# An antibody Fv against a glutathione S-transferase family protein

The target is a glutathione S-transferase family protein from Alphaproteobacteria. The binding site is a mostly helical surface near its C terminus, rich in charged side chains.

Target sequence: MAADIRLIAVPTSPFAARVKIQAYEKGLDLEITDPPGGFGSEQLYALNPFGKIPILMIGDQALVESSAIQEYLEDIHPTPSLRGRDALETARIRAFIRAVDLYLFPLLFTLRGMGASADASARAAVIKDLKQVVARLAELCGDKGYVCGEQLSLADCALAPAYFYTKLFLTAQGAQNPFADHKVFCDWWEKAGGEKSVMRGFDELREAVARKA

Starting Fv: VH: DVQLQESGPSLVKPSQTLSLTCSVTGDTSKANALSWIRKFPGNRLEYMGFVLTNSDKFYNPSLKSRISITRDTSKNQYYLDLNSVTTEDTATYYCANYMQVYWGQGTLVTVSA VL: DIVLTQSPATLSVTPGNSVSLSCRASQSSKIVIHWYQQKSHESPRLLIKYDDILQSGIPSRFSGSGSGTDFTLSINSVETEDFGMYFCQQRGLDPFTFGGGTKLEIK

Predicted starting complex, target first:
Amino acid sequence: MAADIRLIAVPTSPFAARVKIQAYEKGLDLEITDPPGGFGSEQLYALNPFGKIPILMIGDQALVESSAIQEYLEDIHPTPSLRGRDALETARIRAFIRAVDLYLFPLLFTLRGMGASADASARAAVIKDLKQVVARLAELCGDKGYVCGEQLSLADCALAPAYFYTKLFLTAQGAQNPFADHKVFCDWWEKAGGEKSVMRGFDELREAVARKA
Amino acid sequence: DVQLQESGPSLVKPSQTLSLTCSVTGDTSKANALSWIRKFPGNRLEYMGFVLTNSDKFYNPSLKSRISITRDTSKNQYYLDLNSVTTEDTATYYCANYMQVYWGQGTLVTVSA
Amino acid sequence: DIVLTQSPATLSVTPGNSVSLSCRASQSSKIVIHWYQQKSHESPRLLIKYDDILQSGIPSRFSGSGSGTDFTLSINSVETEDFGMYFCQQRGLDPFTFGGGTKLEIK
Repeated sequence: MAADIRLIAVPTSPFAARVKIQAYEKGLDLEITDPPGGFGSEQLYALNPFGKIPILMIGDQALVESSAIQEYLEDIHPTPSLRGRDALETARIRAFIRAVDLYLFPLLFTLRGMGASADASARAAVIKDLKQVVARLAELCGDKGYVCGEQLSLADCALAPAYFYTKLFLTAQGAQNPFADHKVFCDWWEKAGGEKSVMRGFDELREAVARKA
Repeated sequence: DVQLQESGPSLVKPSQTLSLTCSVTGDTSKANALSWIRKFPGNRLEYMGFVLTNSDKFYNPSLKSRISITRDTSKNQYYLDLNSVTTEDTATYYCANYMQVYWGQGTLVTVSA
Repeated sequence: DIVLTQSPATLSVTPGNSVSLSCRASQSSKIVIHWYQQKSHESPRLLIKYDDILQSGIPSRFSGSGSGTDFTLSINSVETEDFGMYFCQQRGLDPFTFGGGTKLEIK
């Protein structure tokens, strides 16, 4: 166990969830604590000038950005590795994570922010764009039941919470789960989605969204 | 520091509806997603279903035409209704949080003419 | 439904000895096992979650292991308070299902 690290997070955070799934796969007992002072507080901004979580505390040092936190955890706890078997596979893992963060999550956050009173045409346009992004992610996803290669990686850790919230938000709107339209994601659901660490992550997100209601 | 307590009738006649209440006290935030589990004579456990807050629910397919699990947020109470009971529904009924860390004490319900 | 087969049905042990309780799943995909203890006139108590993670407050003499279809609850140096029923549960696929139980009793 690395000395004196803890993750500032809330149970519903998809970006915290990817770090938690990584920690579970590595057998790390990562301490989780609430954002000090809550969202928008001076205490939280003192740790991250953007006021976002998760934040990895290393003693008194704060490390921000979930992907950077994940890379740090790979460096200090290299076994089992959630990186690729070589440089190119590792680069593809990172590229997939970037695609999820740049193209999928902004649409999910837009959809979440619209609420029931939003214009139906605007909501339908966001859902259409979400489905298209999922289709493009399918072109990047490997065909062996994992995003890249034949074993769990940081890309699967990133996909799991994105998959969870995409399904949750679209089915709440009466739309089908768009991942289910793509064989590679059906295979992913059965294989990477069957990994103990990922199943625990899904279970915790499922309970967390119930608590928020 | 959360407590769950089942309440309701101990005897129900065949064809009637079995209705139970789970009351949550203490740190109610630990039981927002609540499950019903029953233990038959002979030590067989069956997961009946759960309710997340509001409208997200799961019912065991073996029961889904007969079961309803609901919640009253103002009372911190969860309800189980099981319709058209038979003697095969005789069991000890437990409520538990979704993660099954916190359990009620259980209530025996006998279905008998 | 996923069938969990627990064996043996009854296990007699002298306190101080170690035991292993078996839970076999009817398939290897999407299976995680939780283990529960139930003593007479008590509610079930969660011991192990997600195959091998010890629940807070449970003595370290309990451990879980296994993968695929074969899962084990181990109790090192059984104490008199450990006698009772033990159930495995799978939580990977709906509906969650329980094994038939193993009764741990004094020899």

Binder residues are labelled VH or VL and numbered sequentially along each chain; residues without a chain label are the target's. Initially, VH rests against Arg206 and Ala210, while VL covers Lys196, Met199 and Arg200. The chains meet at Asp203, which hydrogen-bonds to VH Tyr98 and VL Tyr50 and forms a salt bridge with VL Arg91.

All structures are computed, and each effect on binding is a prediction from the modelled interface, not a measurement. Every round makes one or more swaps in the best design so far, called the reference.

## CDR-L3 and CDR-H2

In round 1, the VL p.Pro95His variant is predicted to bind more avidly than the starting design. Neither side chain makes steady contact with the target, and VH Met99 loses its packing against Glu204, so the contacts do not explain the gain. Replacing proline may change how CDR-L3 sits. This variant becomes the reference.

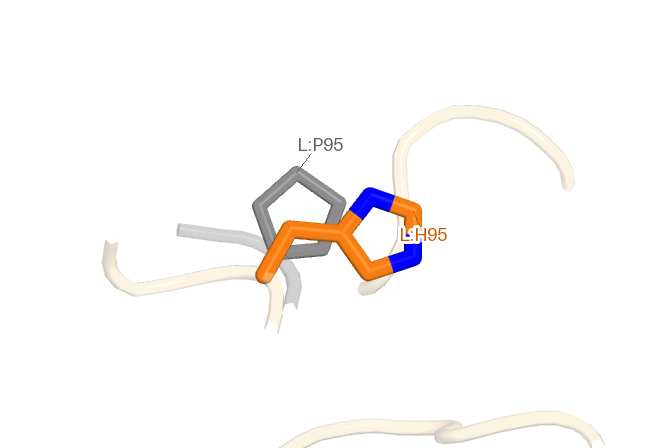
VL p.Pro95His, with the old side chain gray and the new one orange; target residues, blue in the close-ups, are too distant to appear here. Here and below, any dashes link polar atoms that lie close in one sampled model; only those that persist from model to model count as bonds in the text.

Round 2 tests VH p.Leu52Val/p.Ser55Val, which is predicted to bind better. VH Val52 keeps the leucine's contacts with Arg206 and Ala210. VH Val55 packs against Thr171 and Ala172, whose methyl groups suit a small nonpolar partner and which the serine did not engage. The pose also shifts, and VL Lys30 trades contacts with Trp189 and Glu190 for a salt bridge to Glu195. The added packing plausibly helps, though neither swap is isolated. Both are carried forward.

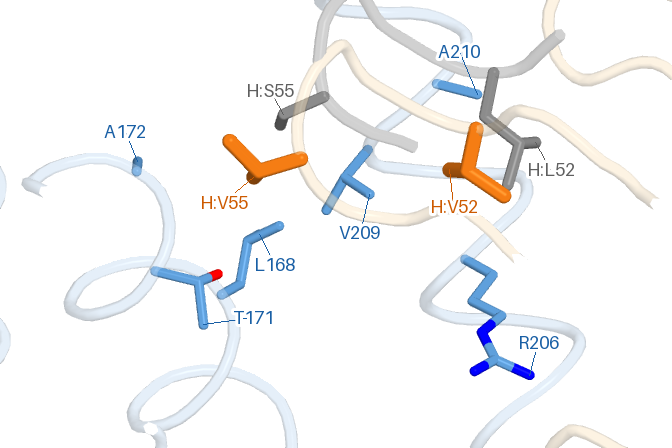
VH p.Leu52Val/p.Ser55Val beside Thr171, Ala172, Arg206 and Ala210.

## Around Asp203

With VL p.Val32Gly/p.Tyr50Ile in round 3, the modelled grip is far looser. VL Val32 packed against Lys196 and Met199, which glycine has no side chain to reach. VL Tyr50 lay against Met199 and Arg200 and hydrogen-bonded to Asp203, whereas isoleucine, with no hydroxyl, contacts only Lys196. Either loss could matter.

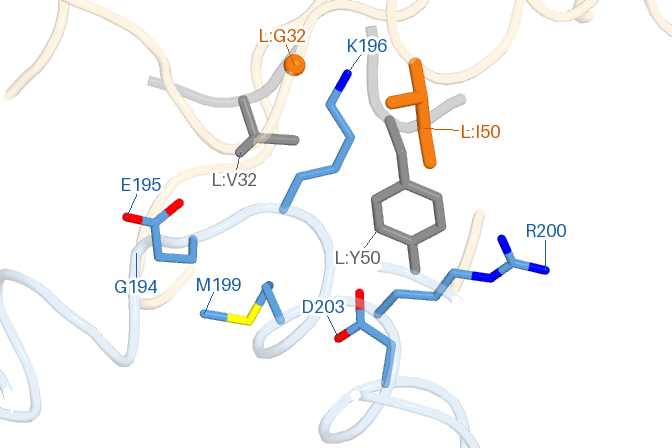
VL p.Val32Gly/p.Tyr50Ile near Lys196, Met199, Arg200 and Asp203.

The VL p.Tyr50Glu/p.Asp94Gln variant of round 4 is expected to bind much less avidly than the reference. VL Glu50 replaces the tyrosine's contacts with a backbone hydrogen bond to Lys196, and the salt bridges from VL Asp52 to Lys196 and VL Arg91 to Asp203 disappear. VL position 94 only grazes the target either way, making the tyrosine swap the likelier cause: a carboxylate is a poor partner for Asp203.

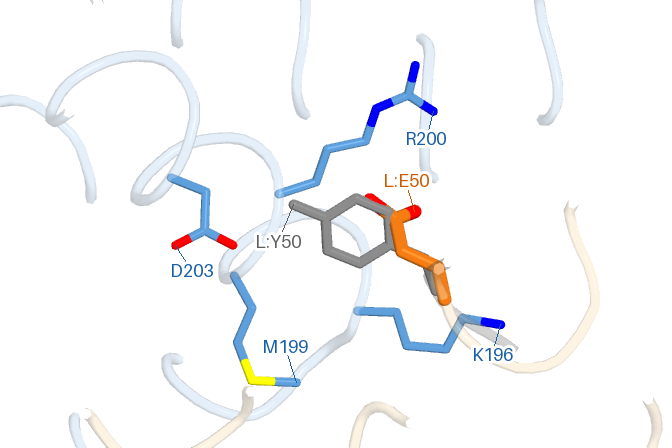
VL p.Tyr50Glu with Lys196, Met199, Arg200 and Asp203.

In round 5, VH p.Val55Gln/p.Tyr98Gly is predicted to bind far worse. VH Tyr98 packed against and hydrogen-bonded to both Asp203 and Arg206; glycine merely brushes Glu207. VH Gln55 gives up the Thr171 and Ala172 contacts, and VH Asp56 loses its salt bridge to Arg206. Removing a central ring is probably costly, but the two swaps cannot be separated.

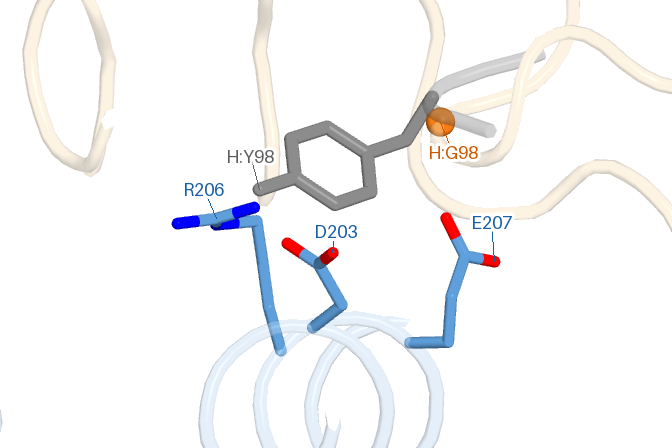
VH p.Tyr98Gly with Asp203, Arg206 and Glu207.

## CDR-H1 and the light-chain loops

For VH p.Asn32Arg in round 6, predicted binding is about as tight as the reference's. The asparagine packed against Ala210 and Arg211. Arginine keeps the first contact and hydrogen-bonds to the Arg211 backbone, apparently an even exchange. The reference keeps its asparagine.

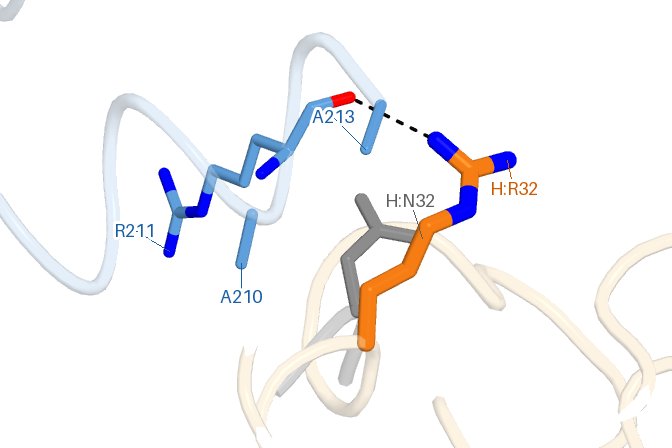
VH p.Asn32Arg beside Ala210, Arg211 and Ala213.

Round 7's VL p.Asp51Phe/p.Arg91Asn/p.Asp94Leu variant is expected to bind far less avidly. VL Phe51 packs against Lys196, which the aspartate only skimmed, but the short, neutral VL Asn91 cannot replace the salt bridge to Asp203. VL Leu94 stays marginal, and neighbouring VL Leu93 loses Gly193 and Met199. Removing three charges seems to suit this charged surface poorly.

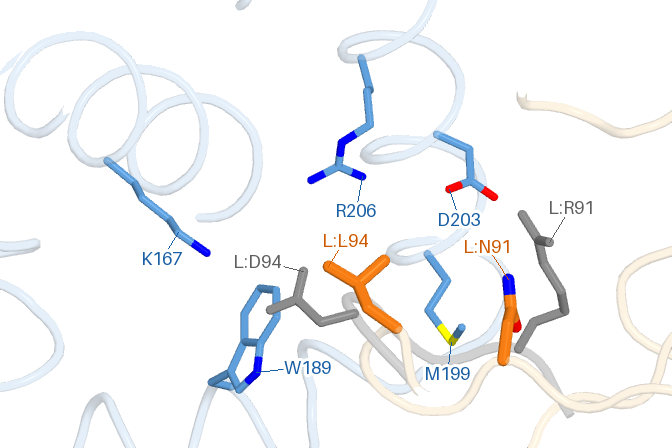
VL p.Arg91Asn/p.Asp94Leu with Trp189, Met199, Asp203 and Arg206.

In round 8, VL p.Tyr50Trp/p.Asp52Leu/p.Arg91Phe is modelled to bind much worse. VL Trp50 packs against Arg200 and Glu204 but lacks the tyrosine's hydrogen bond to Asp203. VL Leu52 and VL Phe91 forfeit the salt bridges to Lys196 and Asp203, respectively. Hydrophobic bulk apparently cannot make up for all three polar links.

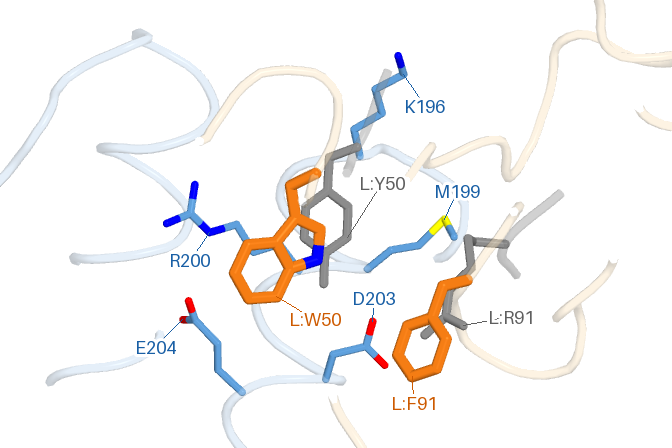
VL p.Tyr50Trp/p.Arg91Phe with Lys196, Arg200, Asp203 and Glu204.

VH p.Ala33Gly, in round 9, leaves predicted binding essentially unchanged. Alanine and glycine both just brush Ala210, so the methyl group seems to contribute little. Adjacent VH Asn32 exchanges packing on Ala210 for Glu207. The swap is not kept.

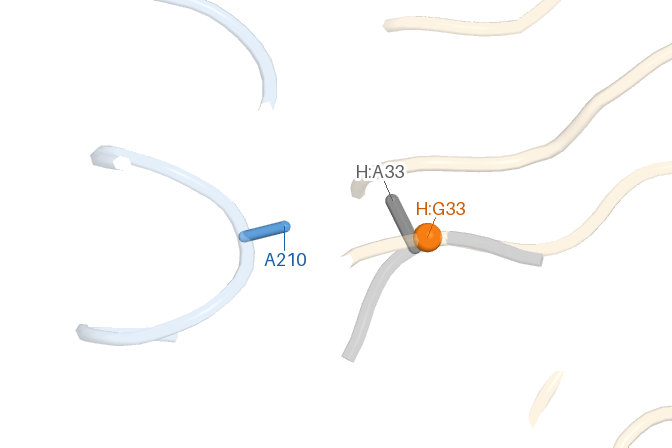
VH p.Ala33Gly next to Ala210.

The VL p.Leu93Asp variant of round 10 is expected to bind about as well as the reference. VL Leu93 packed against Trp189, Gly193, Met199 and Phe202 and made a backbone hydrogen bond to Arg206; aspartate holds none of these. The pose shifts and VL Lys30 regains a hydrogen bond to the Trp189 backbone, which may compensate. A residue with many contacts can evidently still be replaceable. The reference stands.

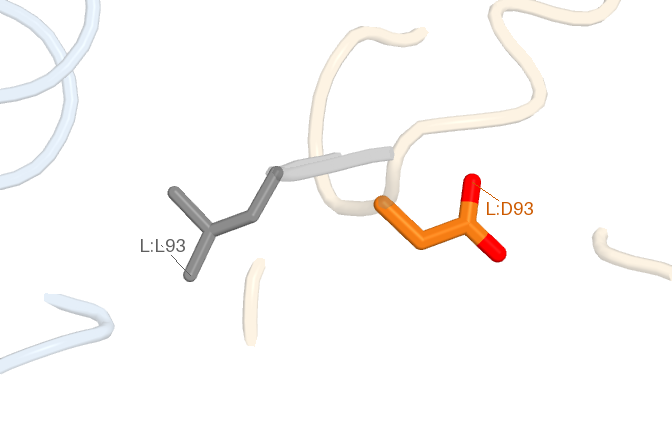
VL p.Leu93Asp, with the old binder laid onto the new pose and no target residue near enough to draw.

Round 11 combines VH p.Asn32Tyr with VL p.Asp52Trp/p.Gly92Met, and the computed hold on the target is far looser. VH Tyr32 preserves packing against Ala210 and Arg211. VL Trp52 loses the Lys196 salt bridge and finds no steady replacement, while VL Met92, like the glycine, hardly reaches the target. VH Phe50 also loses Arg206, and VL Tyr50 loses Met199. Three larger side chains may disturb the fit, with no single culprit identifiable.

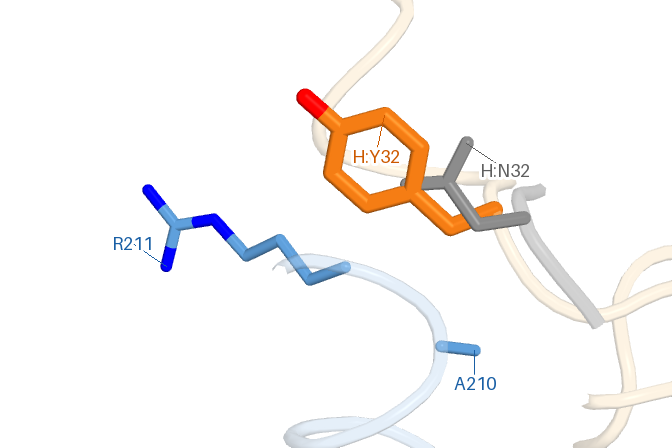
VH p.Asn32Tyr beside Ala210 and Arg211.

## From Asp203 out to Glu190 and Lys167

In round 12, VH p.Tyr98Phe with VL p.Asp51Asn is predicted to bind about as avidly as the reference. VH Phe98 loses both hydrogen bonds but still packs against Asp203 and Arg206, and VL position 51 remains at the fringe of Lys196. Set beside round 5, this suggests that the ring matters more than its hydroxyl. Neither swap is kept.

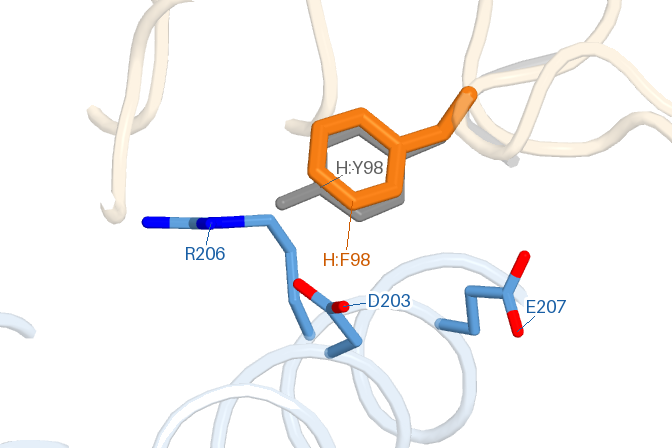
VH p.Tyr98Phe with Asp203, Arg206 and Glu207.

The VL p.Val32His/p.Leu93Gln variant in round 13 is modelled to bind about equally well. VL His32 retains the valine's packing against Lys196 and Met199 and adds hydrogen bonds to the backbone of Gly194 and Lys196. VL Gln93 sheds the leucine's contacts, a loss already tolerated in round 10. The reference is unchanged.

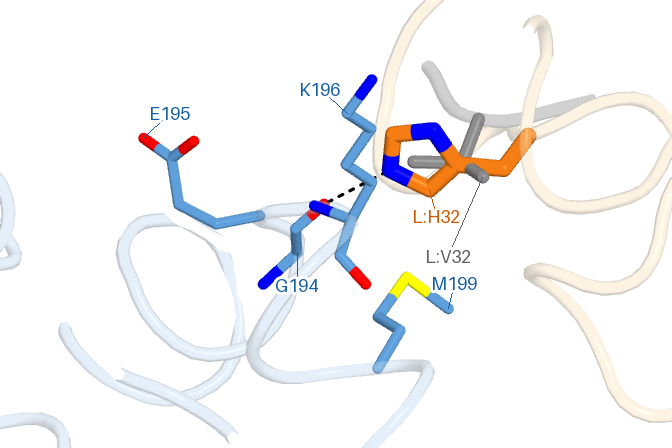
VL p.Val32His with Gly194, Glu195, Lys196 and Met199.

For round 14, VH p.Asn32Lys/p.Asp56Glu with VL p.Gly92Arg, the prediction is tighter binding. VH Lys32 keeps the Ala210 and Arg211 packing. VH Glu56, one methylene longer than aspartate, forms salt bridges to Lys167 as well as Arg206. Where glycine only grazed Met199, VL Arg92 reaches Glu190 with a salt bridge and a backbone hydrogen bond. The new charge pairs plausibly outweigh the salt bridges lost by VL Asp52 and VL Arg91, although credit belongs to the set. All three swaps enter the reference.

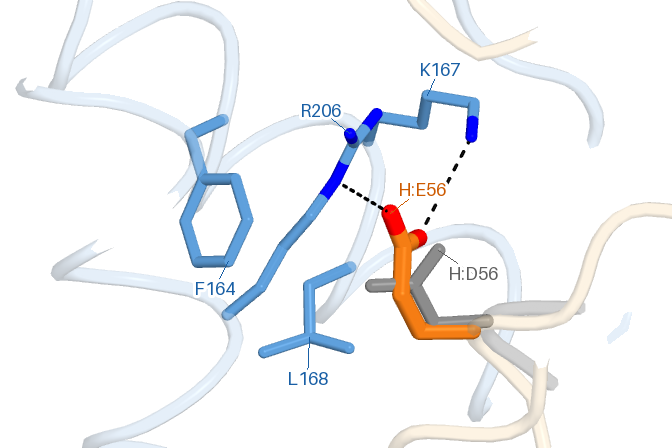
VH p.Asp56Glu with Phe164, Lys167, Leu168 and Arg206.

In round 15, VH p.Tyr98Lys with VL p.Tyr50Arg/p.Arg92Asn is expected to bind far less avidly. The swaps remove both tyrosines that held Asp203 and the arginine paired with Glu190. No reliable pose emerges, so new contacts cannot be described. Positive charges placed near Arg200 and Arg206 may add repulsion to those losses.

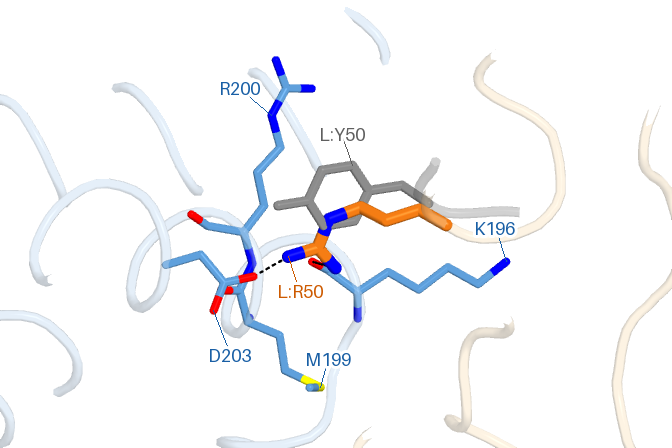
VL p.Tyr50Arg with Lys196, Met199, Arg200 and Asp203.

Round 16 tests VH p.Glu56Tyr with VL p.Val32Ile, predicted to bind about as well as the reference. VH Tyr56 trades two salt bridges for packing against Phe164, Leu168 and Arg206, plus a hydrogen bond to Arg206. VL Ile32 adds Gly194 to the valine's contacts. The mixed patch facing VH position 56 appears to accept either an acid or an aromatic ring. Neither swap is kept.

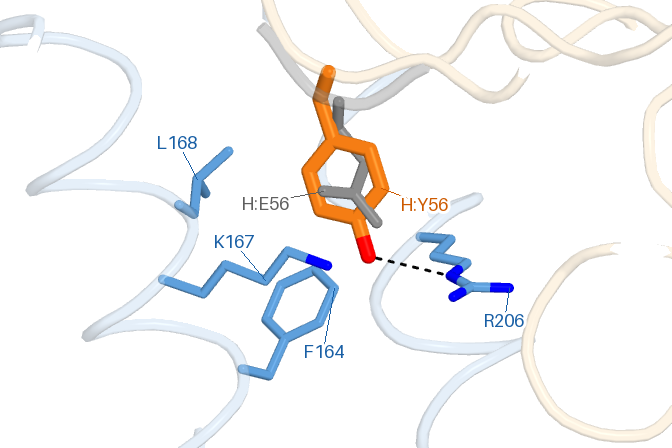
VH p.Glu56Tyr with Phe164, Lys167, Leu168 and Arg206.

## The interface as a whole

The best design comes from round 14 and carries VH p.Asn32Lys/p.Leu52Val/p.Ser55Val/p.Asp56Glu and VL p.Gly92Arg/p.Pro95His. Its interface is modelled with confidence, and its predicted binding is far better than the starting Fv's.

Final Fv: VH: DVQLQESGPSLVKPSQTLSLTCSVTGDTSKAKALSWIRKFPGNRLEYMGFVVTNVEKFYNPSLKSRISITRDTSKNQYYLDLNSVTTEDTATYYCANYMQVYWGQGTLVTVSA VL: DIVLTQSPATLSVTPGNSVSLSCRASQSSKIVIHWYQQKSHESPRLLIKYDDILQSGIPSRFSGSGSGTDFTLSINSVETEDFGMYFCQQRRLDHFTFGGGTKLEIK

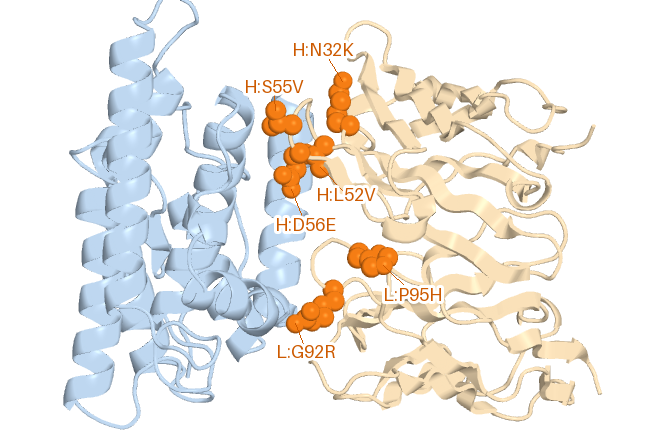
The final complex, with the target pale blue, the binder pale orange and side chains that differ from the start as orange spheres.

The predictions favor an aromatic core around Asp203 and Arg206. VH position 98 suits tyrosine or phenylalanine. VL position 50 is best left as tyrosine, lying along Arg200 and hydrogen-bonding to Asp203: every variant replacing it fares far worse, though always alongside other swaps.

Around that core, they favor small nonpolar side chains at VH 52 and 55, facing Ala210 and the Thr171–Ala172 patch, and valine, isoleucine or histidine at VL 32 to cover Lys196 and Met199. Long charged side chains suit the edges, with VH Glu56 between Lys167 and Arg206 and VL Arg92 at Glu190. VL His95 is favored without steady target contact, while VH 32, VH 33 and VL 93 tolerate some change.

The predictions argue against combinations that strip VH 98 or VL 32 down to glycine, put charges in place of the central tyrosines, or exchange several charged light-chain residues for hydrophobic ones.